# Designing a Nanobody Against Nitrilotriacetate Monooxygenase: Reading an Interface One Change at a Time

The target is nitrilotriacetate monooxygenase from Robiginitomaculum sp.; the chain shown may be one domain of it. The binder is a nanobody, a single antibody domain that reaches its target mainly through three loops, CDR1, CDR2 and CDR3. Structures and binding effects alike are computed here: reasonable guesses, not laboratory results.

Target sequence: MNTTSFDKAEFRKTLGQFATGVTVITTLDGAGARVGITANSFNSLSMEPPLILWSLRNSAYSLPAFAQAEFFNVHILGLGQHELSKCFARRHTDKFGGIETSKGLGGTPVLPEHAALLECKTAHHYAGGDHVIIVGEVIKYSRKDMAPLVIHAGQYTRIND

Starting nanobody: QVQLVESGGGLVQAGGSLRLSCTASGRTSSIVNTAWFRQAPGKERDRVSAISSVSDDTWYHDSVKGRFTISRDNAKNTVYLQMNSLKPEDTAVYYCAALAFIGSRGTRLKEYWGQGTQVTVSS

Predicted structure:
Amino acid sequence: MNTTSFDKAEFRKTLGQFATGVTVITTLDGAGARVGITANSFNSLSMEPPLILWSLRNSAYSLPAFAQAEFFNVHILGLGQHELSKCFARRHTDKFGGIETSKGLGGTPVLPEHAALLECKTAHHYAGGDHVIIVGEVIKYSRKDMAPLVIHAGQYTRIND
Amino acid sequence: QVQLVESGGGLVQAGGSLRLSCTASGRTSSIVNTAWFRQAPGKERDRVSAISSVSDDTWYHDSVKGRFTISRDNAKNTVYLQMNSLKPEDTAVYYCAALAFIGSRGTRLKEYWGQGTQVTVSS
Repeated sequence: MNTTSFDKAEFRKTLGQFATGVTVITTLDGAGARVGITANSFNSLSMEPPLILWSLRNSAYSLPAFAQAEFFNVHILGLGQHELSKCFARRHTDKFGGIETSKGLGGTPVLPEHAALLECKTAHHYAGGDHVIIVGEVIKYSRKDMAPLVIHAGQYTRIND
Repeated sequence: QVQLVESGGGLVQAGGSLRLSCTASGRTSSIVNTAWFRQAPGKERDRVSAISSVSDDTWYHDSVKGRFTISRDNAKNTVYLQMNSLKPEDTAVYYCAALAFIGSRGTRLKEYWGQGTQVTVSS
């Protein structure tokens, strides 16, 4: 059946066929408070210079913080971290309650557990329709021997061997 | 490069309504969102609501969901906050803020603020 109308729900399901990892991205706001948000729009961009990108909805609570941020941290989540992912996906006011963080570049919060960490300097912002594209230059990186958390078709899952 | 002017504040009794307006001038096509914040005496400034400049996407703080509605009129470069069922705890200075790209090739966002408008809700 061919349709000429755009169906947002069906479009979202279609995009969901592309399996992604899960990230939590953190920074400090202008008052020095910790900010974080779950994102599955992360992708690599360039090797020289080393760049990554992700995107954030124009209406997102955290956009002002990321708009002014000099540095931000990308945490690639591992298996067993789906509750952390859910916590940072919600719009609640205190996402860092009960979480001890260490300090990354510029004093930005680093979460204690992750499959990989990319510490980034903000390079550019670009308009992307109802999102802002955020480009970061990777200054420091690390990884752990940890299987990644995966999203496919709107569900948390894992890689099967 | 963006100027914001709020209006519509005032004194209202609990249960009443007010509509705040935020009119933008300057490089308004560079705005990606407009938001309302409020600051009560002795408290930090809190985000109340936000609206995308290009879609119907909105955000509301939990304390105002179902009572406040953000909207925009692009022809007038104006964003509105319709505040219904007002409570004494809604008393604050309300600020309009916009995030906008700097320059013609814009690779960075900047936040612009209005002067604020007082809302006082009496019991």

Residues are numbered straight along each chain, not by an antibody scheme.

In the starting model, all three loops take part. From CDR1, the binder's N33 hydrogen-bonds to the backbone of the target's N58. In CDR2, S52 hydrogen-bonds to N58, D57 forms a salt bridge with R57 and a hydrogen bond with S59, and W59 lies on Y61 and R91. In CDR3, L99 rests on L63 and P64, F101 on H125, Y126 and A127, and L109 on A67, H125 and V132. The binder's T107 and L109 also hydrogen-bond to H125 through their backbones. Framework residue R47 adds packing on Y61 and P64.

Each design below alters the baseline, meaning the best design so far. A change is kept only if the prediction improves.

## R108T and L109Y

Both changes fall in CDR3. In the baseline, the R108 side chain hydrogen-bonds to the backbone of the target's T122. Its neighbor L109 fills a greasy patch formed by A67 and V132, beside H125, and bonds to H125 through its own backbone.

This design strongly underperforms the baseline in silico, so neither change is kept. The model cannot place T108 or Y109 reliably, which leaves no new contacts to interpret. One plausible reason is size: threonine is much shorter than arginine, and tyrosine is bulkier than leucine. The pair does not reveal which change matters more.

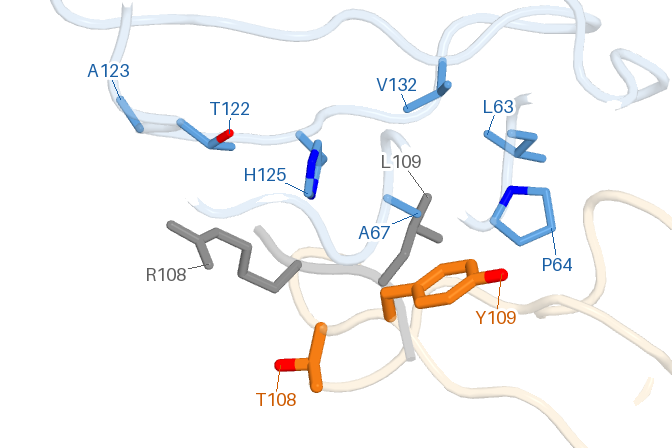
Close-up of R108T and L109Y, with the old side chains in gray, the new ones in orange, and target residues including A67, T122, H125 and V132 in blue. Each close-up shows one of several predicted models, with close polar atoms joined by dashes; a bond that most other predictions lack is treated as absent in the text.

## V54A

V54, in CDR2, packs against the target's D130. Alanine is also nonpolar, but smaller.

The predicted effect is neutral, and the baseline stays as it was. A54 still packs on D130. This contact probably asks little of the side chain's size, so trimming it costs little.

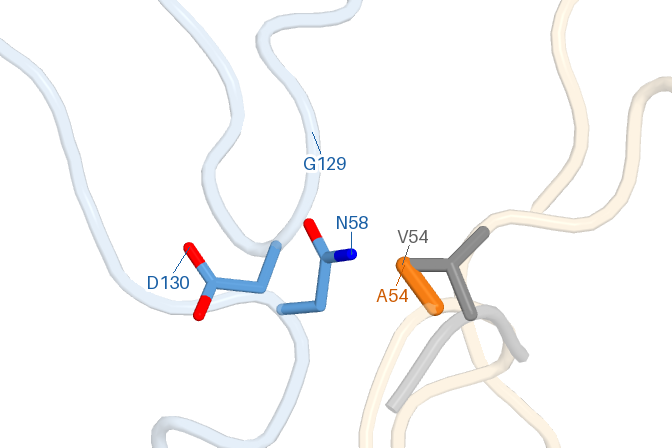
Close-up of V54A near the target's N58, G129 and D130.

## T107L

T107 sits in CDR3, where its backbone pairs with the backbone of the target's H125 and its side chain leans on Y126. Leucine removes the hydroxyl and adds nonpolar bulk.

The modelled interaction is about as strong as before, and T107 is retained. L107 keeps both the backbone pairing and the packing on Y126, while the binder's D62 gains a hydrogen bond to H92. The likely lesson is that a contact made by the backbone can survive a change of side chain.

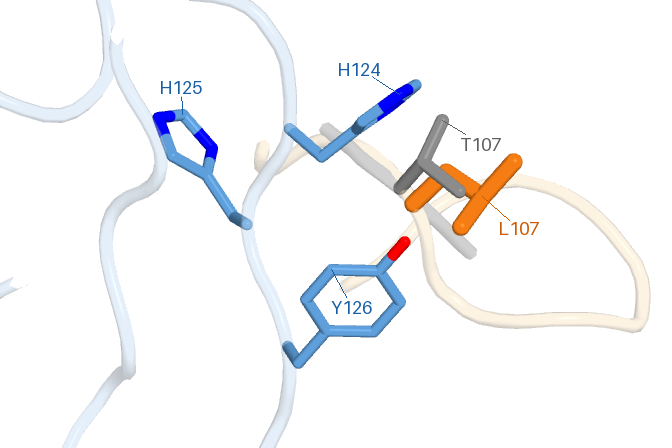
Close-up of T107L beside the target's H124, H125 and Y126.

## V32F and N33L

These neighbors are in CDR1. V32 only grazes the target's N58 and L63, whereas the N33 side chain hydrogen-bonds to the backbone of N58. One change enlarges a nonpolar residue; the other swaps a polar residue for a nonpolar one.

The pair is predicted to bind more weakly, and the baseline is unchanged. F32 does gain packing on N58, L63, A127 and V132, but L33 makes only slight contact with N58 and L63. Nearby, D57 loses its hydrogen bond to S59 and comes close to the like-charged D130, although D62 gains a salt bridge with R91. A reasonable inference is that extra greasy contact does not repay the lost polar one, since leucine's side chain cannot hydrogen-bond.

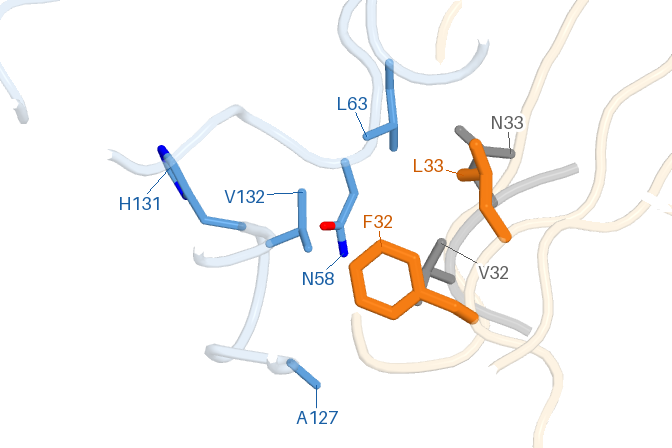
Close-up of V32F and N33L with the target's N58, L63, A127, H131 and V132.

## S52I

S52 is a small polar residue in CDR2, hydrogen-bonded to the target's N58. Isoleucine is larger and nonpolar.

This change is predicted to destabilize the complex, so S52 stays. I52 packs on N58 and S59 but cannot replace the hydrogen bond. The model also loses D57's salt bridge with R57, its hydrogen bond to S59, and R47's packing on P64. The new side chain probably suits this polar spot poorly.

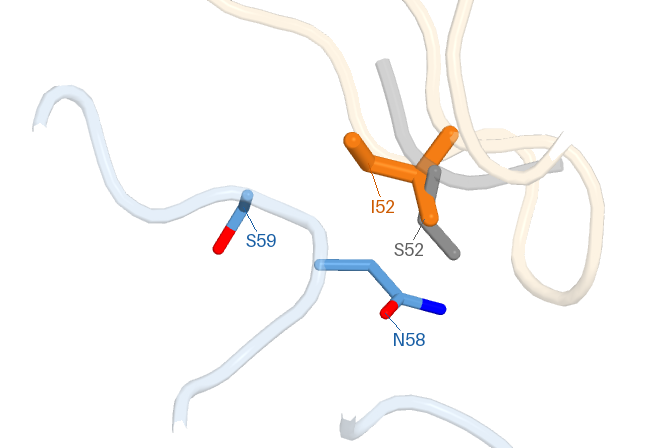
Close-up of S52I against the target's N58 and S59.

## S30G and F101Y

S30, in CDR1, has no steady target contact. F101, in CDR3, packs on the target's H125, Y126 and A127. Tyrosine keeps the aromatic ring and adds a hydroxyl.

The predicted effect is negative, and both changes are dropped. Y101 retains all of F101's packing and even gains hydrogen bonds to the backbones of Y126 and A127. Elsewhere, R108 loses its bond to the backbone of T122, while D62 gains one to H92. Perhaps the added polar group costs more than its new bonds return, but S30G came along too and its share is unknown.

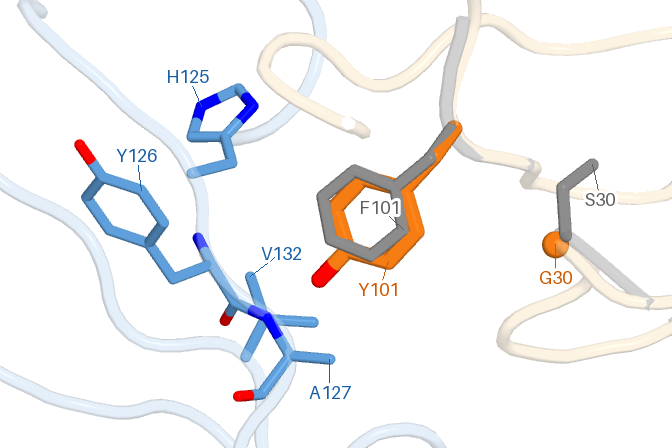
Close-up of S30G and F101Y with the target's H125, Y126, A127 and V132.

## S55G and I102S

S55, in CDR2, lightly touches the target's D130. I102, in CDR3, has no steady contact with the target. Glycine removes a small side chain; serine replaces a greasy one with a polar one.

This design outperforms the baseline in silico, and both changes are carried forward. Neither new residue contacts the target steadily. The visible gains lie next door, where V54 now packs on G129 and R108 on T122. Serine's polarity may suit a position away from the target better than isoleucine's greasy chain, but the contacts do not settle this or divide the credit.

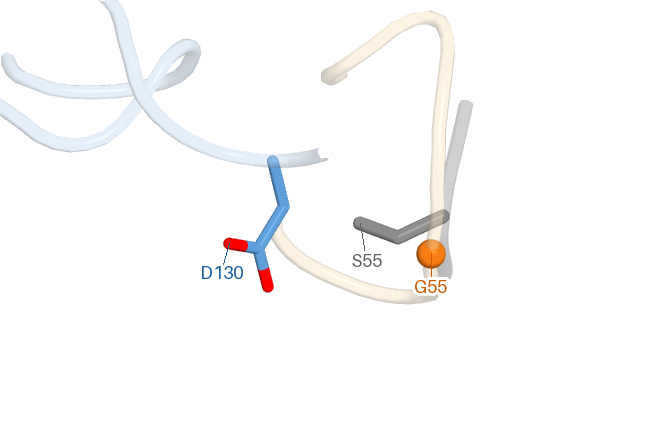
Close-up of S55G near the target's D130.

## F101R and L109M

Both CDR3 residues are nonpolar anchors in the baseline. F101 packs on the target's H125, Y126 and A127, and L109 on A67, H125 and V132, with a backbone hydrogen bond to H125. Arginine brings charge; methionine stays nonpolar but is more flexible than leucine.

The modelled interaction gets weaker, and the baseline keeps F101 and L109. R101 merely brushes A127. M109 preserves the packing but loses the backbone bond, and R108 no longer packs on T122 or H125. A charged, flexible chain is probably a poor substitute for a flat aromatic ring here, though the effect of L109M cannot be separated out.

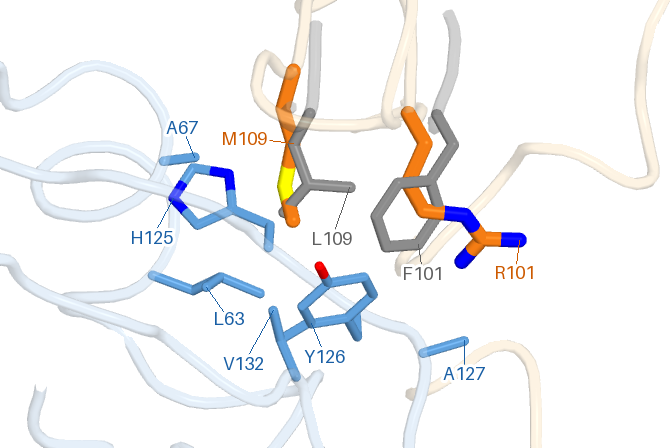
Close-up of F101R and L109M with target residues including A67, H125, Y126, A127 and V132.

## T58V and L109F

T58, in CDR2, hydrogen-bonds to the target's R91 through its backbone. L109 again occupies the patch around A67, H125 and V132. Phenylalanine keeps that position nonpolar but makes it larger.

The complex is predicted to be far less stable, and neither change is adopted. V58 keeps the backbone bond to R91. F109 still packs on the same three residues but loses its backbone bond to H125; T107's backbone pairing with H125 and L99's packing on P64 go as well. The larger ring may crowd this part of CDR3, although T58V was not tested alone.

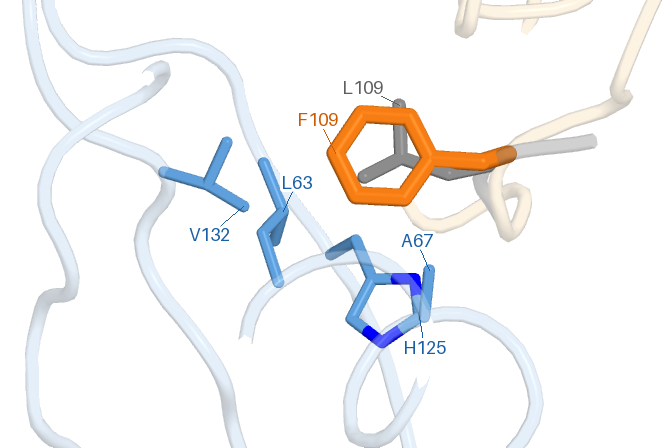
Close-up of L109F against the target's L63, A67, H125 and V132.

## D56Q and G103S

D56, in CDR2, comes within slight contact of the target's K8, an oppositely charged residue. G103, in CDR3, has no steady target contact. Glutamine removes the negative charge, and serine adds a small polar side chain.

This pair is predicted to bind more tightly, so both changes join the baseline. Neither Q56 nor S103 steadily touches the target. Around them, V32 exchanges packing on N58 for a backbone hydrogen bond to it, N33 packs on N58, and R108 bonds to the backbone of A69. Losing the charge near K8 evidently does no net harm in the model, perhaps because that contact was so slight. Why the pair helps remains unclear.

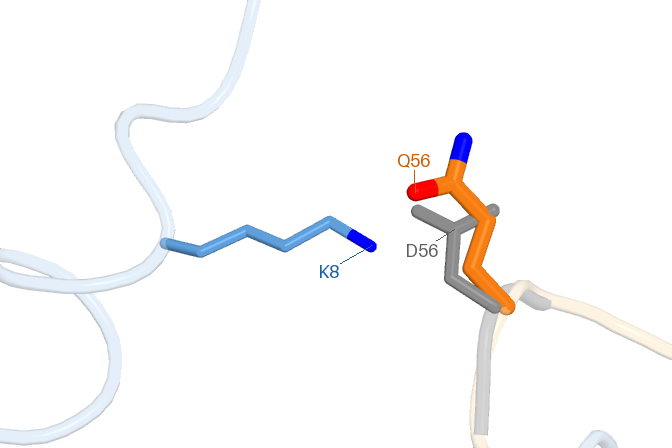
Close-up of D56Q near the target's K8.

## T107N and L109F

In the current baseline, T107 also hydrogen-bonds to and packs on the target's H124, besides its backbone pairing with H125. Asparagine is polar too, but larger. L109F returns with this new partner.

The predicted effect is strongly negative, and the baseline stands. Oddly, N107 and F109 keep every direct contact of the residues they replace. The losses are among neighbors: L99 leaves P64, and R108 no longer packs on H124 or H125. Added bulk may disturb the loop, but the two changes cannot be told apart.

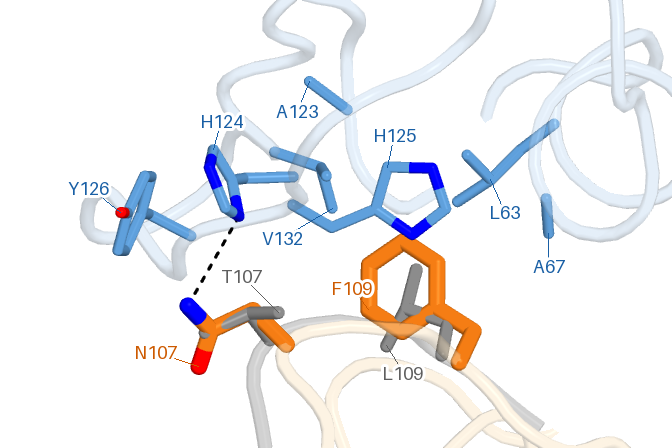
Close-up of T107N and L109F with target residues including A67, H124, H125, Y126 and V132.

## D57G and L109F

D57 is the charged center of CDR2, forming salt bridges with the target's R57 and R91 and a hydrogen bond with S59. Glycine has no side chain to do any of this. L109F is the accompanying change.

In silico, this design falls far below the baseline, and both changes are rejected. G57 only skims S59. F109 keeps its packing but loses the backbone bond to H125, and CDR1 loses V32's backbone bond to N58. Removing a negative charge that faces two arginines is a likely contributor, alongside whatever L109F costs.

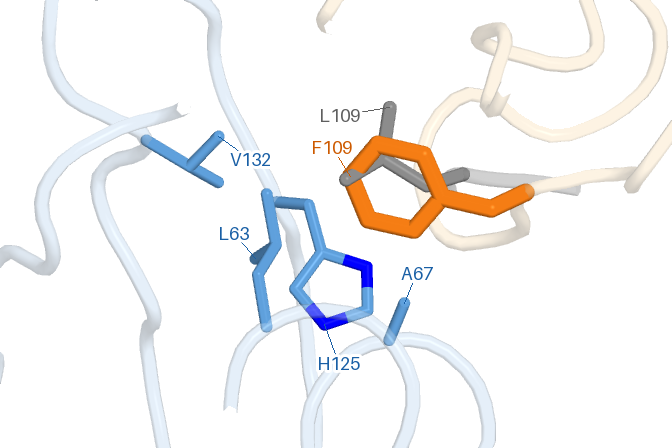
Close-up of L109F with the target's L63, A67, H125 and V132.

## S52D

S52 hydrogen-bonds to and packs on the target's N58. Aspartate can also hydrogen-bond, but it is larger and negatively charged.

The change is predicted to weaken binding, and serine remains. D52 maintains both contacts with N58, yet it sits close to D130, another negative charge. W59 also stops packing on S59, and R108 loses its bond to the backbone of A69. Repulsion between like charges is the simplest inference.

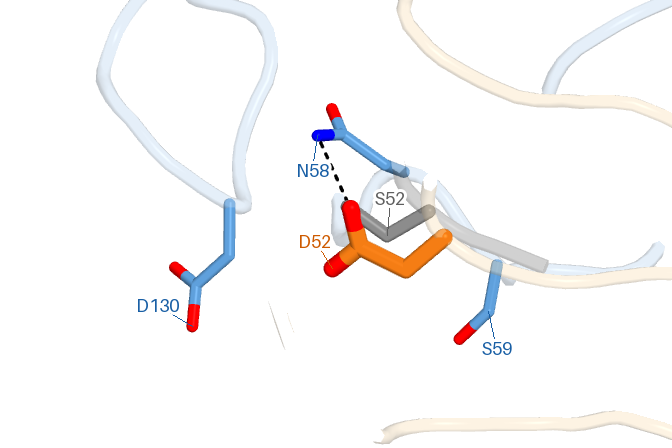
Close-up of S52D with the target's N58, S59 and D130.

## G106P

G106 lies in CDR3 just before T107 and makes no steady contact with the target. Glycine is the most flexible residue; proline is among the most rigid.

The modelled interaction gets stronger, and P106 enters the baseline. It does not touch the target either, and R108 actually loses its hydrogen bond to the backbone of A69 and its packing on H124. The contacts therefore do not explain the gain. A stiffer loop is one possible reason.

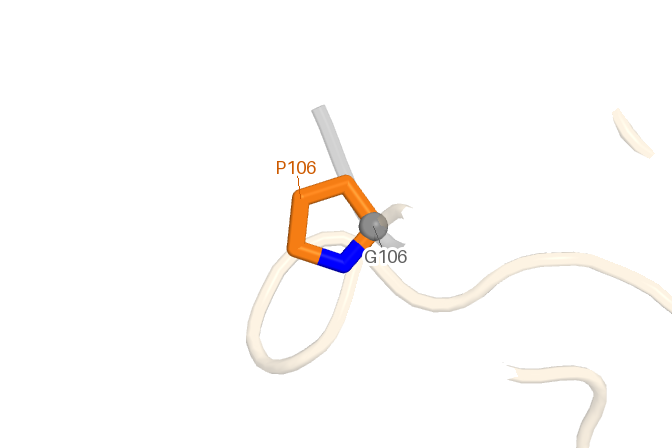
Close-up of G106P, with no target residue close enough to be drawn.

## V54S

V54 now packs on the target's G129. Serine is smaller and polar.

This change is predicted to destabilize the complex badly, and V54 is kept. S54 has no steady target contact. The model also loses S52's hydrogen bond to N58 and V32's backbone bond to the same residue. A polar side chain may suit this contact less well than a nonpolar one, though so large a drop is surprising for one modest contact.

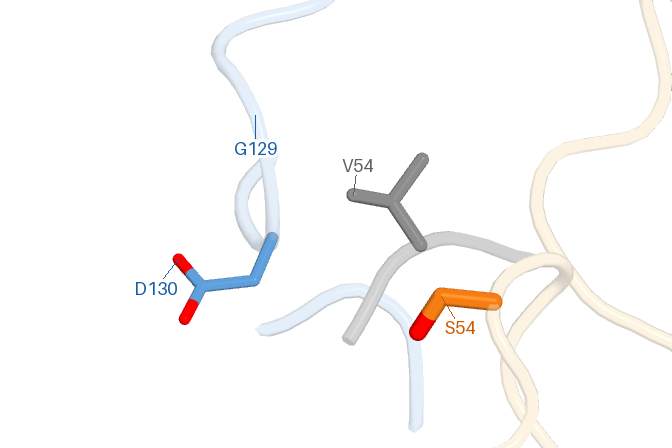
Close-up of V54S near the target's G129 and D130.

## V32F and T107H

V32 has a backbone hydrogen bond to the target's N58 and packs on V132. T107 hydrogen-bonds to H124, packs on H124 and Y126, and pairs with H125 through its backbone. Both changes introduce larger, ring-bearing side chains.

The design is predicted to bind much more weakly, so the baseline does not move. F32 keeps the backbone bond and spreads over N58, Y126, A127 and V132. H107 keeps its packing and backbone pairing but not the bond to H124. Meanwhile, F101 loses A127 and L109 loses V132, two residues that F32 now covers. Crowding is a fair inference, with the individual effects unresolved.

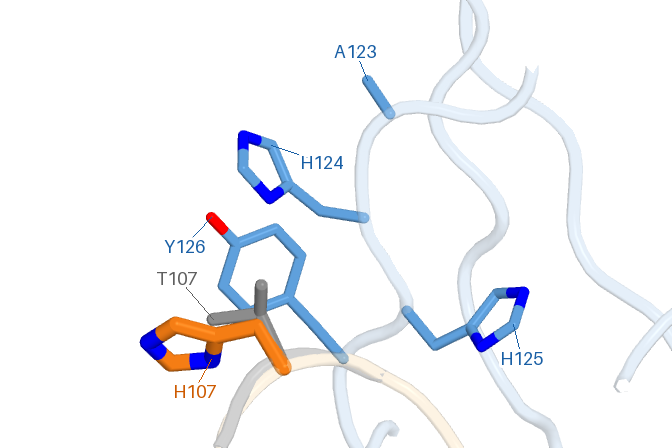
Close-up of T107H with the target's A123, H124, H125 and Y126.

## S52K

The position beside the target's N58 is tested once more. Lysine replaces a short polar side chain with a long, positively charged one.

The predicted effect is strongly negative, and S52 is retained. The model gives K52 no dependable placement, so its contacts cannot be read. Opposite charge to nearby D130 does not rescue it; the chain's length is a plausible problem.

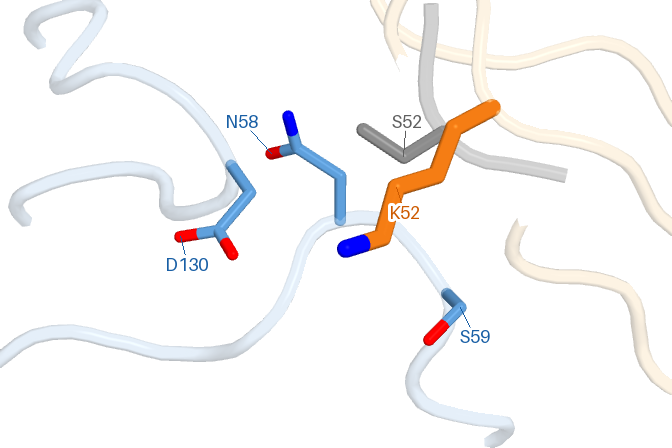
Close-up of S52K with the target's N58, S59 and D130.

## T107V and R108L

T107 holds H124 with its side chain and H125 with its backbone, while R108 packs on the target's T122 and H125. Both changes substitute nonpolar side chains for polar or charged ones.

This design underperforms in silico, and neither change is kept. V107 retains only the backbone pairing. L108 packs on H124 and H125 but gives up T122. In CDR1, V32 loses its backbone bond to N58. Lost polarity is a plausible cause, but the pair cannot show which position matters more.

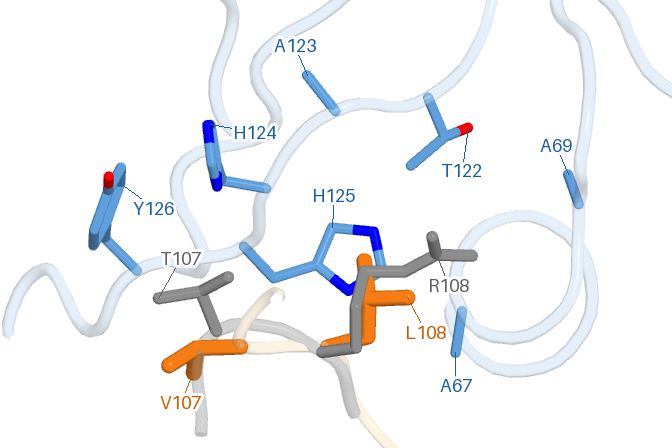
Close-up of T107V and R108L with target residues including T122, H124, H125 and Y126.

## The best design

The best design overall carries S55G, D56Q, I102S, G103S and G106P. It is predicted to bind far more tightly than the starting nanobody, and its modelled interface is confident.

Final nanobody: QVQLVESGGGLVQAGGSLRLSCTASGRTSSIVNTAWFRQAPGKERDRVSAISSVGQDTWYHDSVKGRFTISRDNAKNTVYLQMNSLKPEDTAVYYCAALAFSSSRPTRLKEYWGQGTQVTVSS

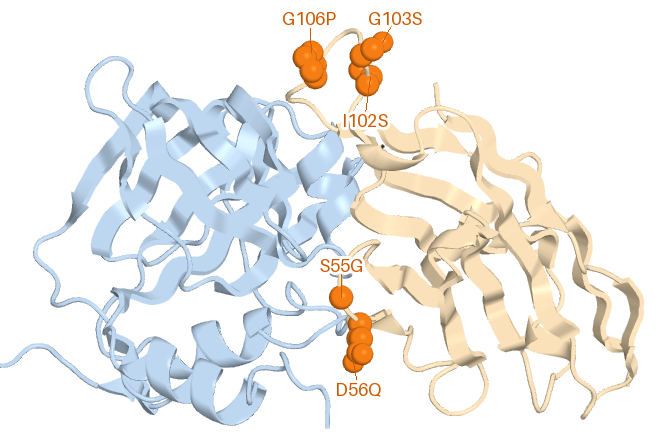
The whole final complex, with the target in pale blue, the binder in pale orange, and side chains that differ from the start shown as orange spheres.

## What this target wants from a binder

The predictions favor protecting the main contacts and adjusting the residues around them. All five retained changes are at positions with slight or no steady target contact. Four arrived in pairs, so their separate contributions are unknown; only G106P was tested alone.

In CDR3, the patch around the target's A67, H125 and V132 favors leucine at 109. Every design with tyrosine, methionine or phenylalanine there does worse, though always with a second change. Position 101 favors phenylalanine over H125, Y126 and A127; tyrosine and arginine both accompany weaker predictions, again in pairs. Arginine is the safer choice at 108. At 107, leucine alone is neutral in the starting background, so threonine is not strictly required there, but the later paired replacements all do worse.

In CDR2, the clearest lesson is at 52: keep a small, uncharged polar residue beside N58. Isoleucine, aspartate and lysine each fail to match serine when tested alone. Aspartate at 57 suits the target's R57 and R91, though its loss was tested only with L109F. Position 54 favors a nonpolar side chain: alanine is tolerated early on, while serine is much worse in a later background.

In CDR1, asparagine at 33 offers a useful polar link to N58, and valine at 32 seems safer than phenylalanine, although neither position was tested alone. Overall, avoid extra bulk in the packed CDR3 patch, negative charge near D130, and the assumption that more contacts mean tighter predicted binding.